# Side-chain swaps in a minibinder against coproheme decarboxylase

The target is coproheme decarboxylase from *Geobacillus kaustophilus*.

Target sequence: MSEAAQTLDGWYCLHDFRTIDWSAWKTLPNEEREAAISEFLALVDQWETTESEKQGSHAVYTIVGQKADILFMILRPTLDELHEIETALNKTKLADYLLPAYSYVSVVELSNYLASGSEDPYQIPEVRRRLYPILPKTNYICFYPMDKRRQGNDNWYMLSMEQRRELMRAHGMTGRKYAGKVTQIITGSVGLDDFEWGVTLFSDDALQFKKLVYEMRFDEVSARFGEFGSFFVGTRLSVEKVPSFFHV

Starting binder sequence: RRRERIRRDLRAVRRLATIIIRYPGDFNADDDFEEDSERVLKDGTEEQKRIARRLRREVEEAFR

All structures and effects on binding described here are computed, not measured.

## R22P and F63Y

The first mutant combines R22P in the binder's helix 1 with F63Y in helix 3. Predicted affinity is lower than for the starting design, which remains the parent sequence. Neither can be placed reliably on the target, so contacts offer no explanation. Proline can disrupt a helix, but either swap could be responsible.

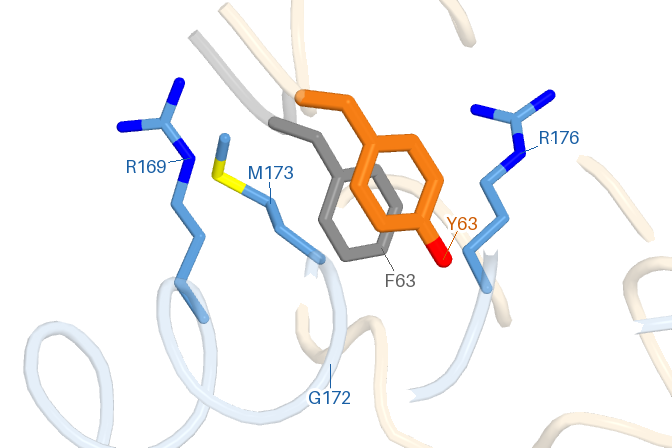
F63Y, with the old side chain in gray, the new one in orange, and target residues R169, G172, M173 and R176 in blue. These views use one predicted model apiece and draw its polar contacts as dashes; the text goes by what most predictions agree on, which may be fewer bonds.

## P24E

P24E, in a binder loop, is expected to hurt, so proline stays. Glutamate adds charge and backbone freedom, but the binding geometry is too uncertain to show whether either matters.

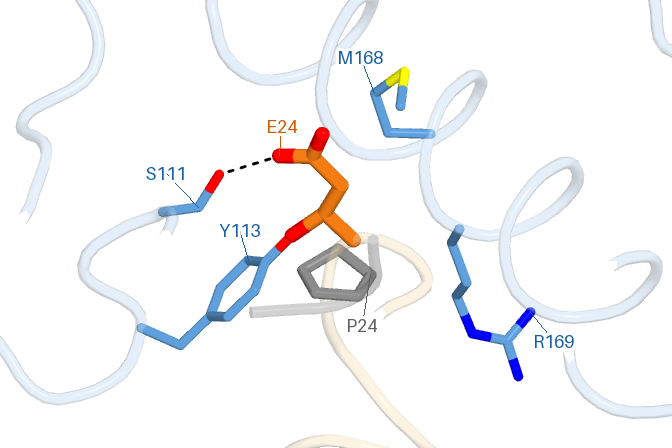
P24E with target residues S111, Y113, M168 and R169.

## D30L

D30L replaces an acidic side chain in helix 2 with a hydrophobic one. Predicted affinity is probably lower, and the swap is dropped. Again there are no dependable contacts to interpret.

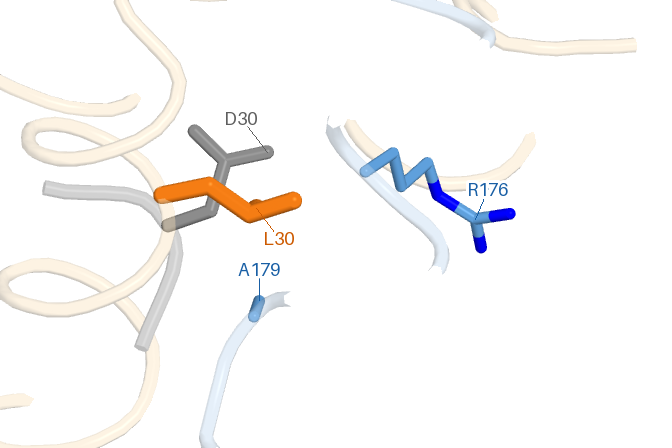
D30L beside target residues R176 and A179.

## F63W

F63W enlarges an aromatic side chain in helix 3 and leaves predicted affinity about the same. The binder's placement is still unresolved, and the parent sequence keeps F63.

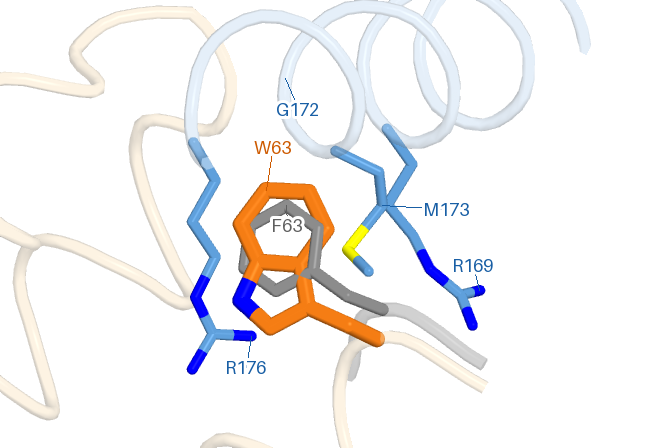
F63W with target residues R169, G172, M173 and R176.

## R15N and Y23N

This mutant pairs R15N in helix 1 with Y23N in the following loop. Together they are predicted to boost binding greatly, and both enter the parent sequence.

The binder now has a well-defined position. Its N15 rests against target I124 and E126 and hydrogen-bonds to E126, while its N23 lies against target L110. Asparagine's short, neutral amide may suit close approach at these sites, although this comparison cannot divide the credit between the swaps.

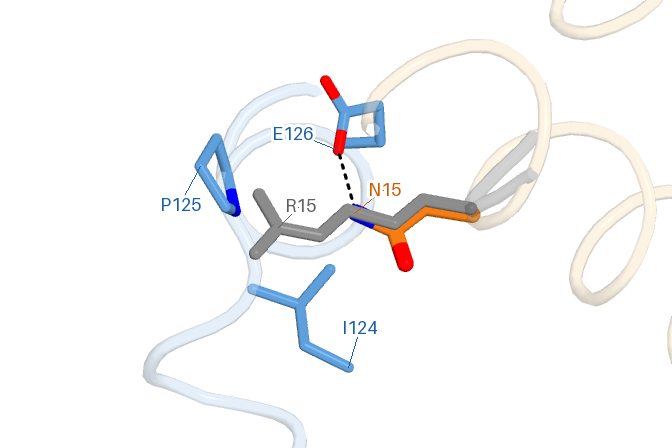
R15N with target residues I124, P125 and E126.

## N28D

The loop swap N28D is computed to be unfavorable, so N28 is retained. The asparagine contacts target T183 and Q184 and hydrogen-bonds to the Q184 backbone. Aspartate instead forms a salt bridge with target R130, which loses its bridge to binder D26.

The new charge pair thus only replaces an existing one. The likely cost is the amide, since an aspartate side chain cannot donate a hydrogen bond to a backbone carbonyl.

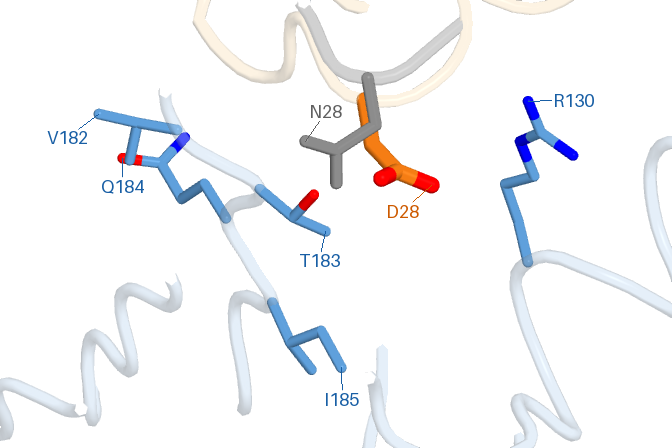
N28D with target residues R130, T183 and Q184.

## F27Q

F27Q, in the same loop, is predicted to be tolerated but brings no clear gain, and F27 stays. The phenyl ring nestles among target G175, R176, Y178, V182, Q184 and L212. Glutamine touches target G175 and A179 and hydrogen-bonds to Q184 and the G175 backbone.

Nearby, binder N28 loses its hold on target Q184, while binder N23 and P24 gain hydrogen bonds to target S111 and G172, respectively. New polar interactions plausibly offset the lost packing.

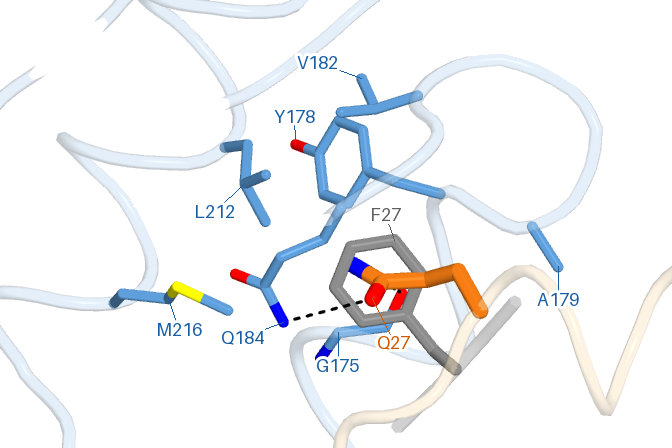
F27Q among target residues G175, Y178, A179, V182, Q184 and L212.

## A62F

With A62F in helix 3, predicted affinity is much higher, and this mutant becomes the parent sequence. Alanine only grazes target R169, whereas phenylalanine lies against it and adds a hydrogen bond from the binder backbone. Arginine's long aliphatic stem and flat, charged tip both suit an aromatic neighbor, which may explain the gain.

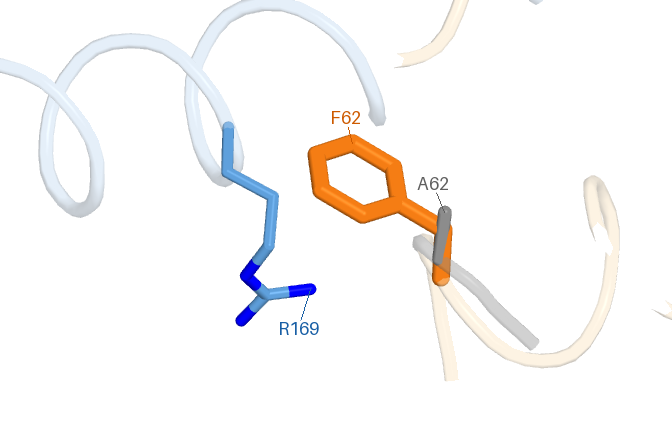
A62F beside target residue R169.

## D26Y

The loop swap D26Y is predicted to diminish binding and is not kept. Aspartate sits against target R130 and forms a salt bridge with it, while tyrosine contacts target I186 instead.

Binder G25 also loses its backbone hydrogen bond to target Q184, and binder F27 loses contact with target Y178. The bulky ring may unsettle the loop by more than new helix 1 contacts with target Y113 can repay.

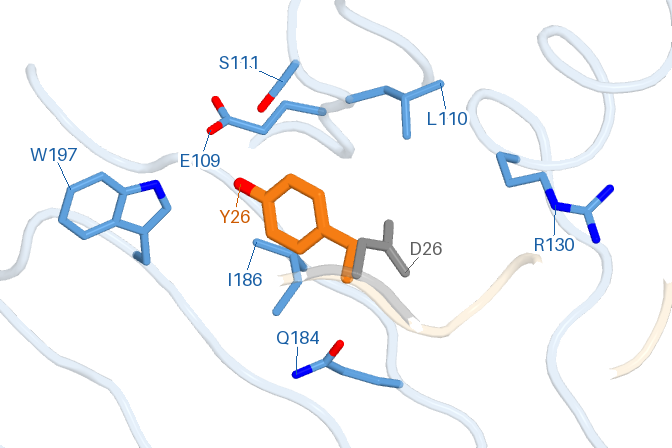
D26Y with target residues L110, R130, Q184 and I186.

## N15R

N15R restores the starting arginine in helix 1 and is expected to hurt, so the parent sequence keeps N15. Arginine still touches target I124 and E126, and it trades the hydrogen bond to E126 for salt bridges with target E119 and E126. Elsewhere, binder E60 loses its salt bridge with target R176.

The local contacts alone do not explain the decline. Exposed salt bridges may simply return too little for immobilizing a long, flexible side chain.

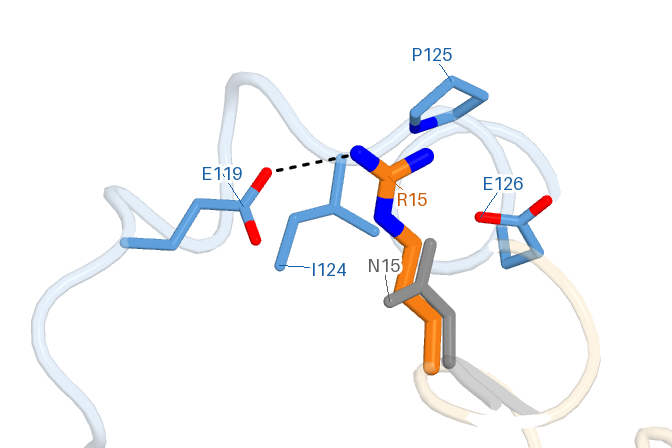
N15R with target residues E119, I124 and E126.

## D26N

D26N removes a loop charge with little change in size. It is predicted to be advantageous and joins the parent sequence.

Asparagine gives up the salt bridge with target R130 and only brushes target E109, L110, Q184 and I186. The benefit seems to come through its neighbors: binder N28 and A29 now lie against target R130, and binder F27 takes over from G25 in making a backbone hydrogen bond to target Q184. Tyrosine also removes the charge, so small size probably matters as well as neutrality.

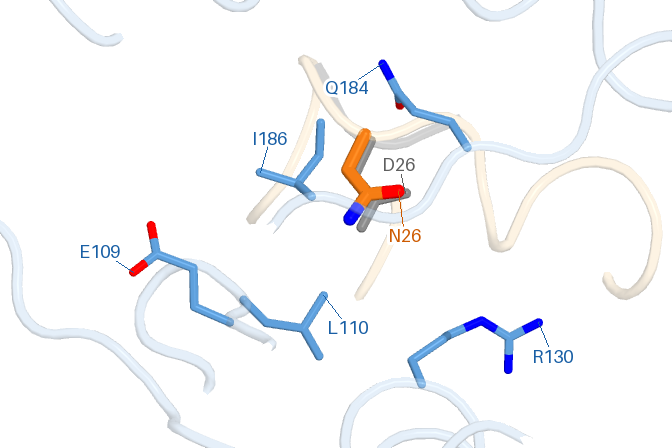
D26N with target residues E109, L110, R130, Q184 and I186.

## N15R and N23D

Combining N15R with the loop swap N23D is predicted to be very damaging, and neither is carried forward. Binder R15 again pairs with target E119 and E126. In the parent sequence, N23 contacts target L110 and hydrogen-bonds to both the side chain and backbone of target S111. Aspartate keeps the backbone bond but loses the side-chain bond and the L110 contact.

The binder loop also loses backbone hydrogen bonds to target Q184 and R130. N23D may add to the penalty of N15R, but it is not tested alone, and the single N15R mutant has a different parent sequence.

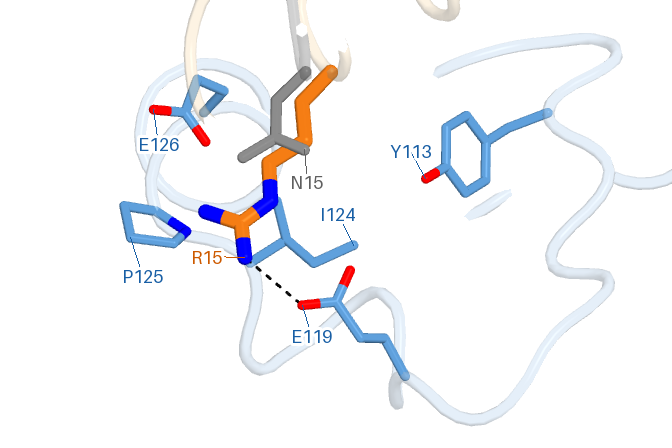
N15R with target residues Y113, E119, I124 and E126.

## F27T

Predicted affinity is lower with F27T, so phenylalanine remains. Of the ring's broad set of target contacts, threonine keeps only G175, and the backbone hydrogen bond to target Q184 shifts to binder G25. Binder N28 and A29 also stop packing against target R130.

Since glutamine is tolerated in an earlier parent sequence, loss of the ring is unlikely to be the whole cause. Short, β-branched threonine probably lacks the reach to make compensating contacts.

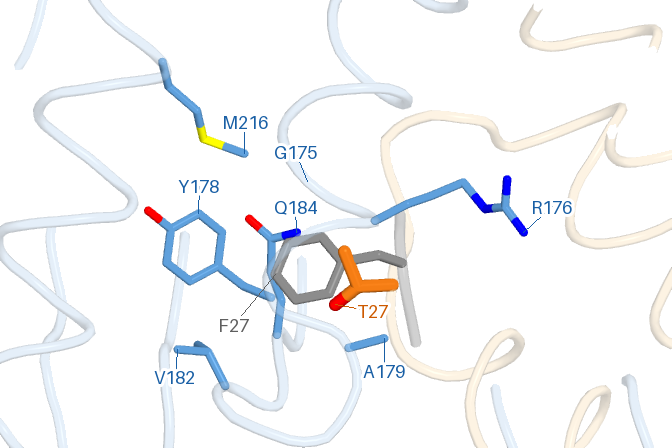
F27T among target residues G175, R176, Y178, V182 and Q184.

## F63Y

On its own, F63Y is computed to be unfavorable and is set aside. Both rings lie against target G172, M173 and R176, and both residues make a backbone hydrogen bond to target R169, so local contacts do not account for the result. Farther away, binder R22 gains contacts while binder F27 and N28 lose backbone hydrogen bonds, but any link to the added hydroxyl is unclear.

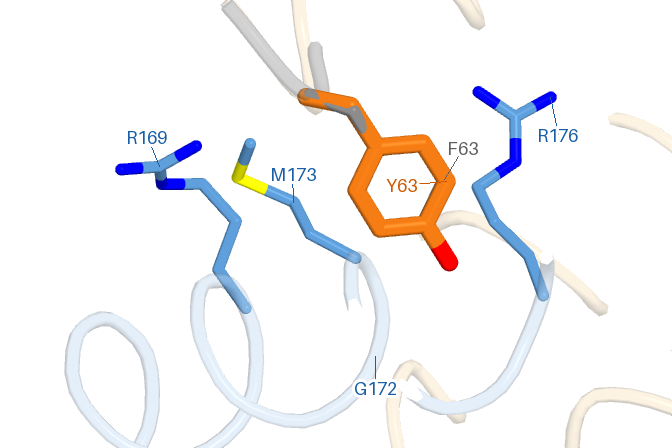
F63Y beside target residues R169, G172, M173 and R176.

## D32Y

D32Y, in helix 2, is predicted to diminish binding sharply, and D32 stays. Aspartate forms salt bridges with the adjacent target residues R129 and R130, whereas tyrosine merely leans on R129. Target R130 also loses its contact with binder I19 and its hydrogen bond with the binder's N28 backbone. A compact negative charge appears important against this positive patch.

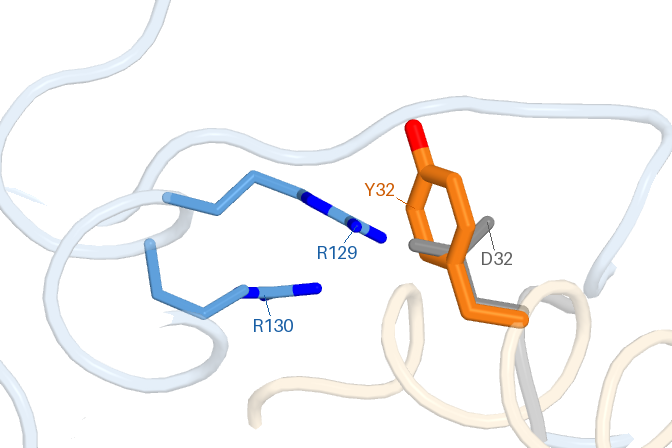
D32Y with target residues R129 and R130.

## F27Y

F27Y leaves predicted affinity essentially unchanged, and the parent sequence stands. Tyrosine retains contact with target G175 and Q184, including the backbone hydrogen bond to Q184. It reaches target M216 in place of R176, Y178, V182 and L212, which suggests that this site accepts more than one packing arrangement.

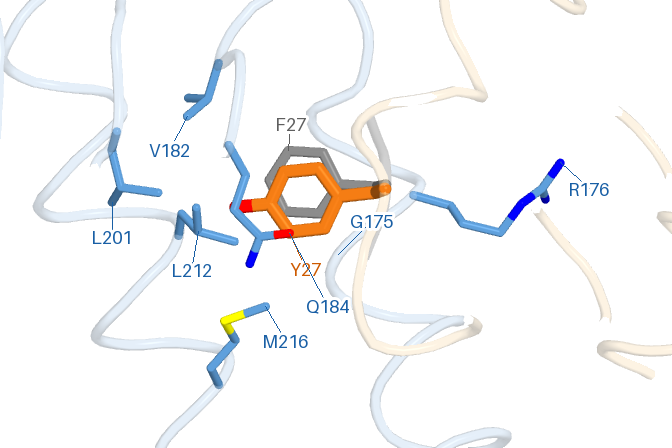
F27Y among target residues G175, R176, V182, Q184, L212 and M216.

## The design with R15N, Y23N, D26N and A62F

The best design in the series carries these four swaps, and its predicted affinity is far higher than that of the starting binder.

Final binder sequence: RRRERIRRDLRAVRNLATIIIRNPGNFNADDDFEEDSERVLKDGTEEQKRIARRLRREVEEFFR

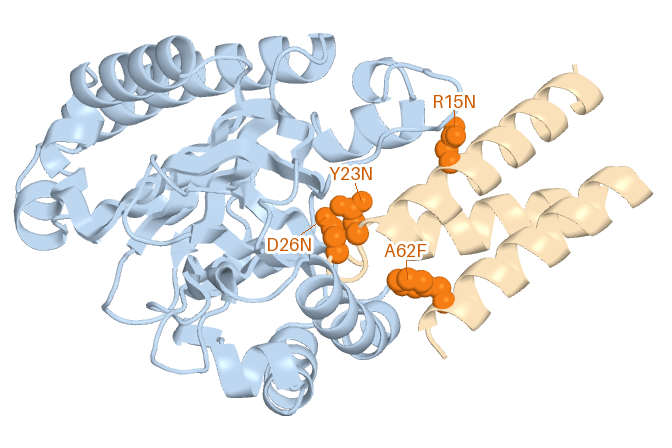
The whole final complex, with the target in pale blue, the binder in pale orange and the side chains that differ from the start as orange spheres.

## What this target wants from a binder

In helix 1 and the following loop, the predictions favor small, neutral amides. Binder N15 meets target E126, with A12, L16 and I19 packed around the same residue. Binder N23 hydrogen-bonds to target S111 and binder N28 to the target's Q184 backbone, while N26 seems to help its neighbors settle. Binder position 27 appears to need enough reach to engage target Q184 as well as G175: phenylalanine serves, and tyrosine and glutamine are predicted to be tolerated.

Against the target's arginines, the predictions favor acids in some places and rings in others. Binder D32 pairs with target R129 and R130, and binder D30 and E60 pair with target R176, though the evidence for D30 is uncertain and E60 is untested. In helix 3, F62 covers target R169, and F63 lies on target G172, M173 and R176.

The predictions argue against arginine at binder position 15, tyrosine at 26, 32 or 63, and threonine at 27. They also disfavor acids at loop positions 24, 26 and 28, and possibly 23. A salt bridge is worth judging by what happens to the packing and hydrogen bonds around it.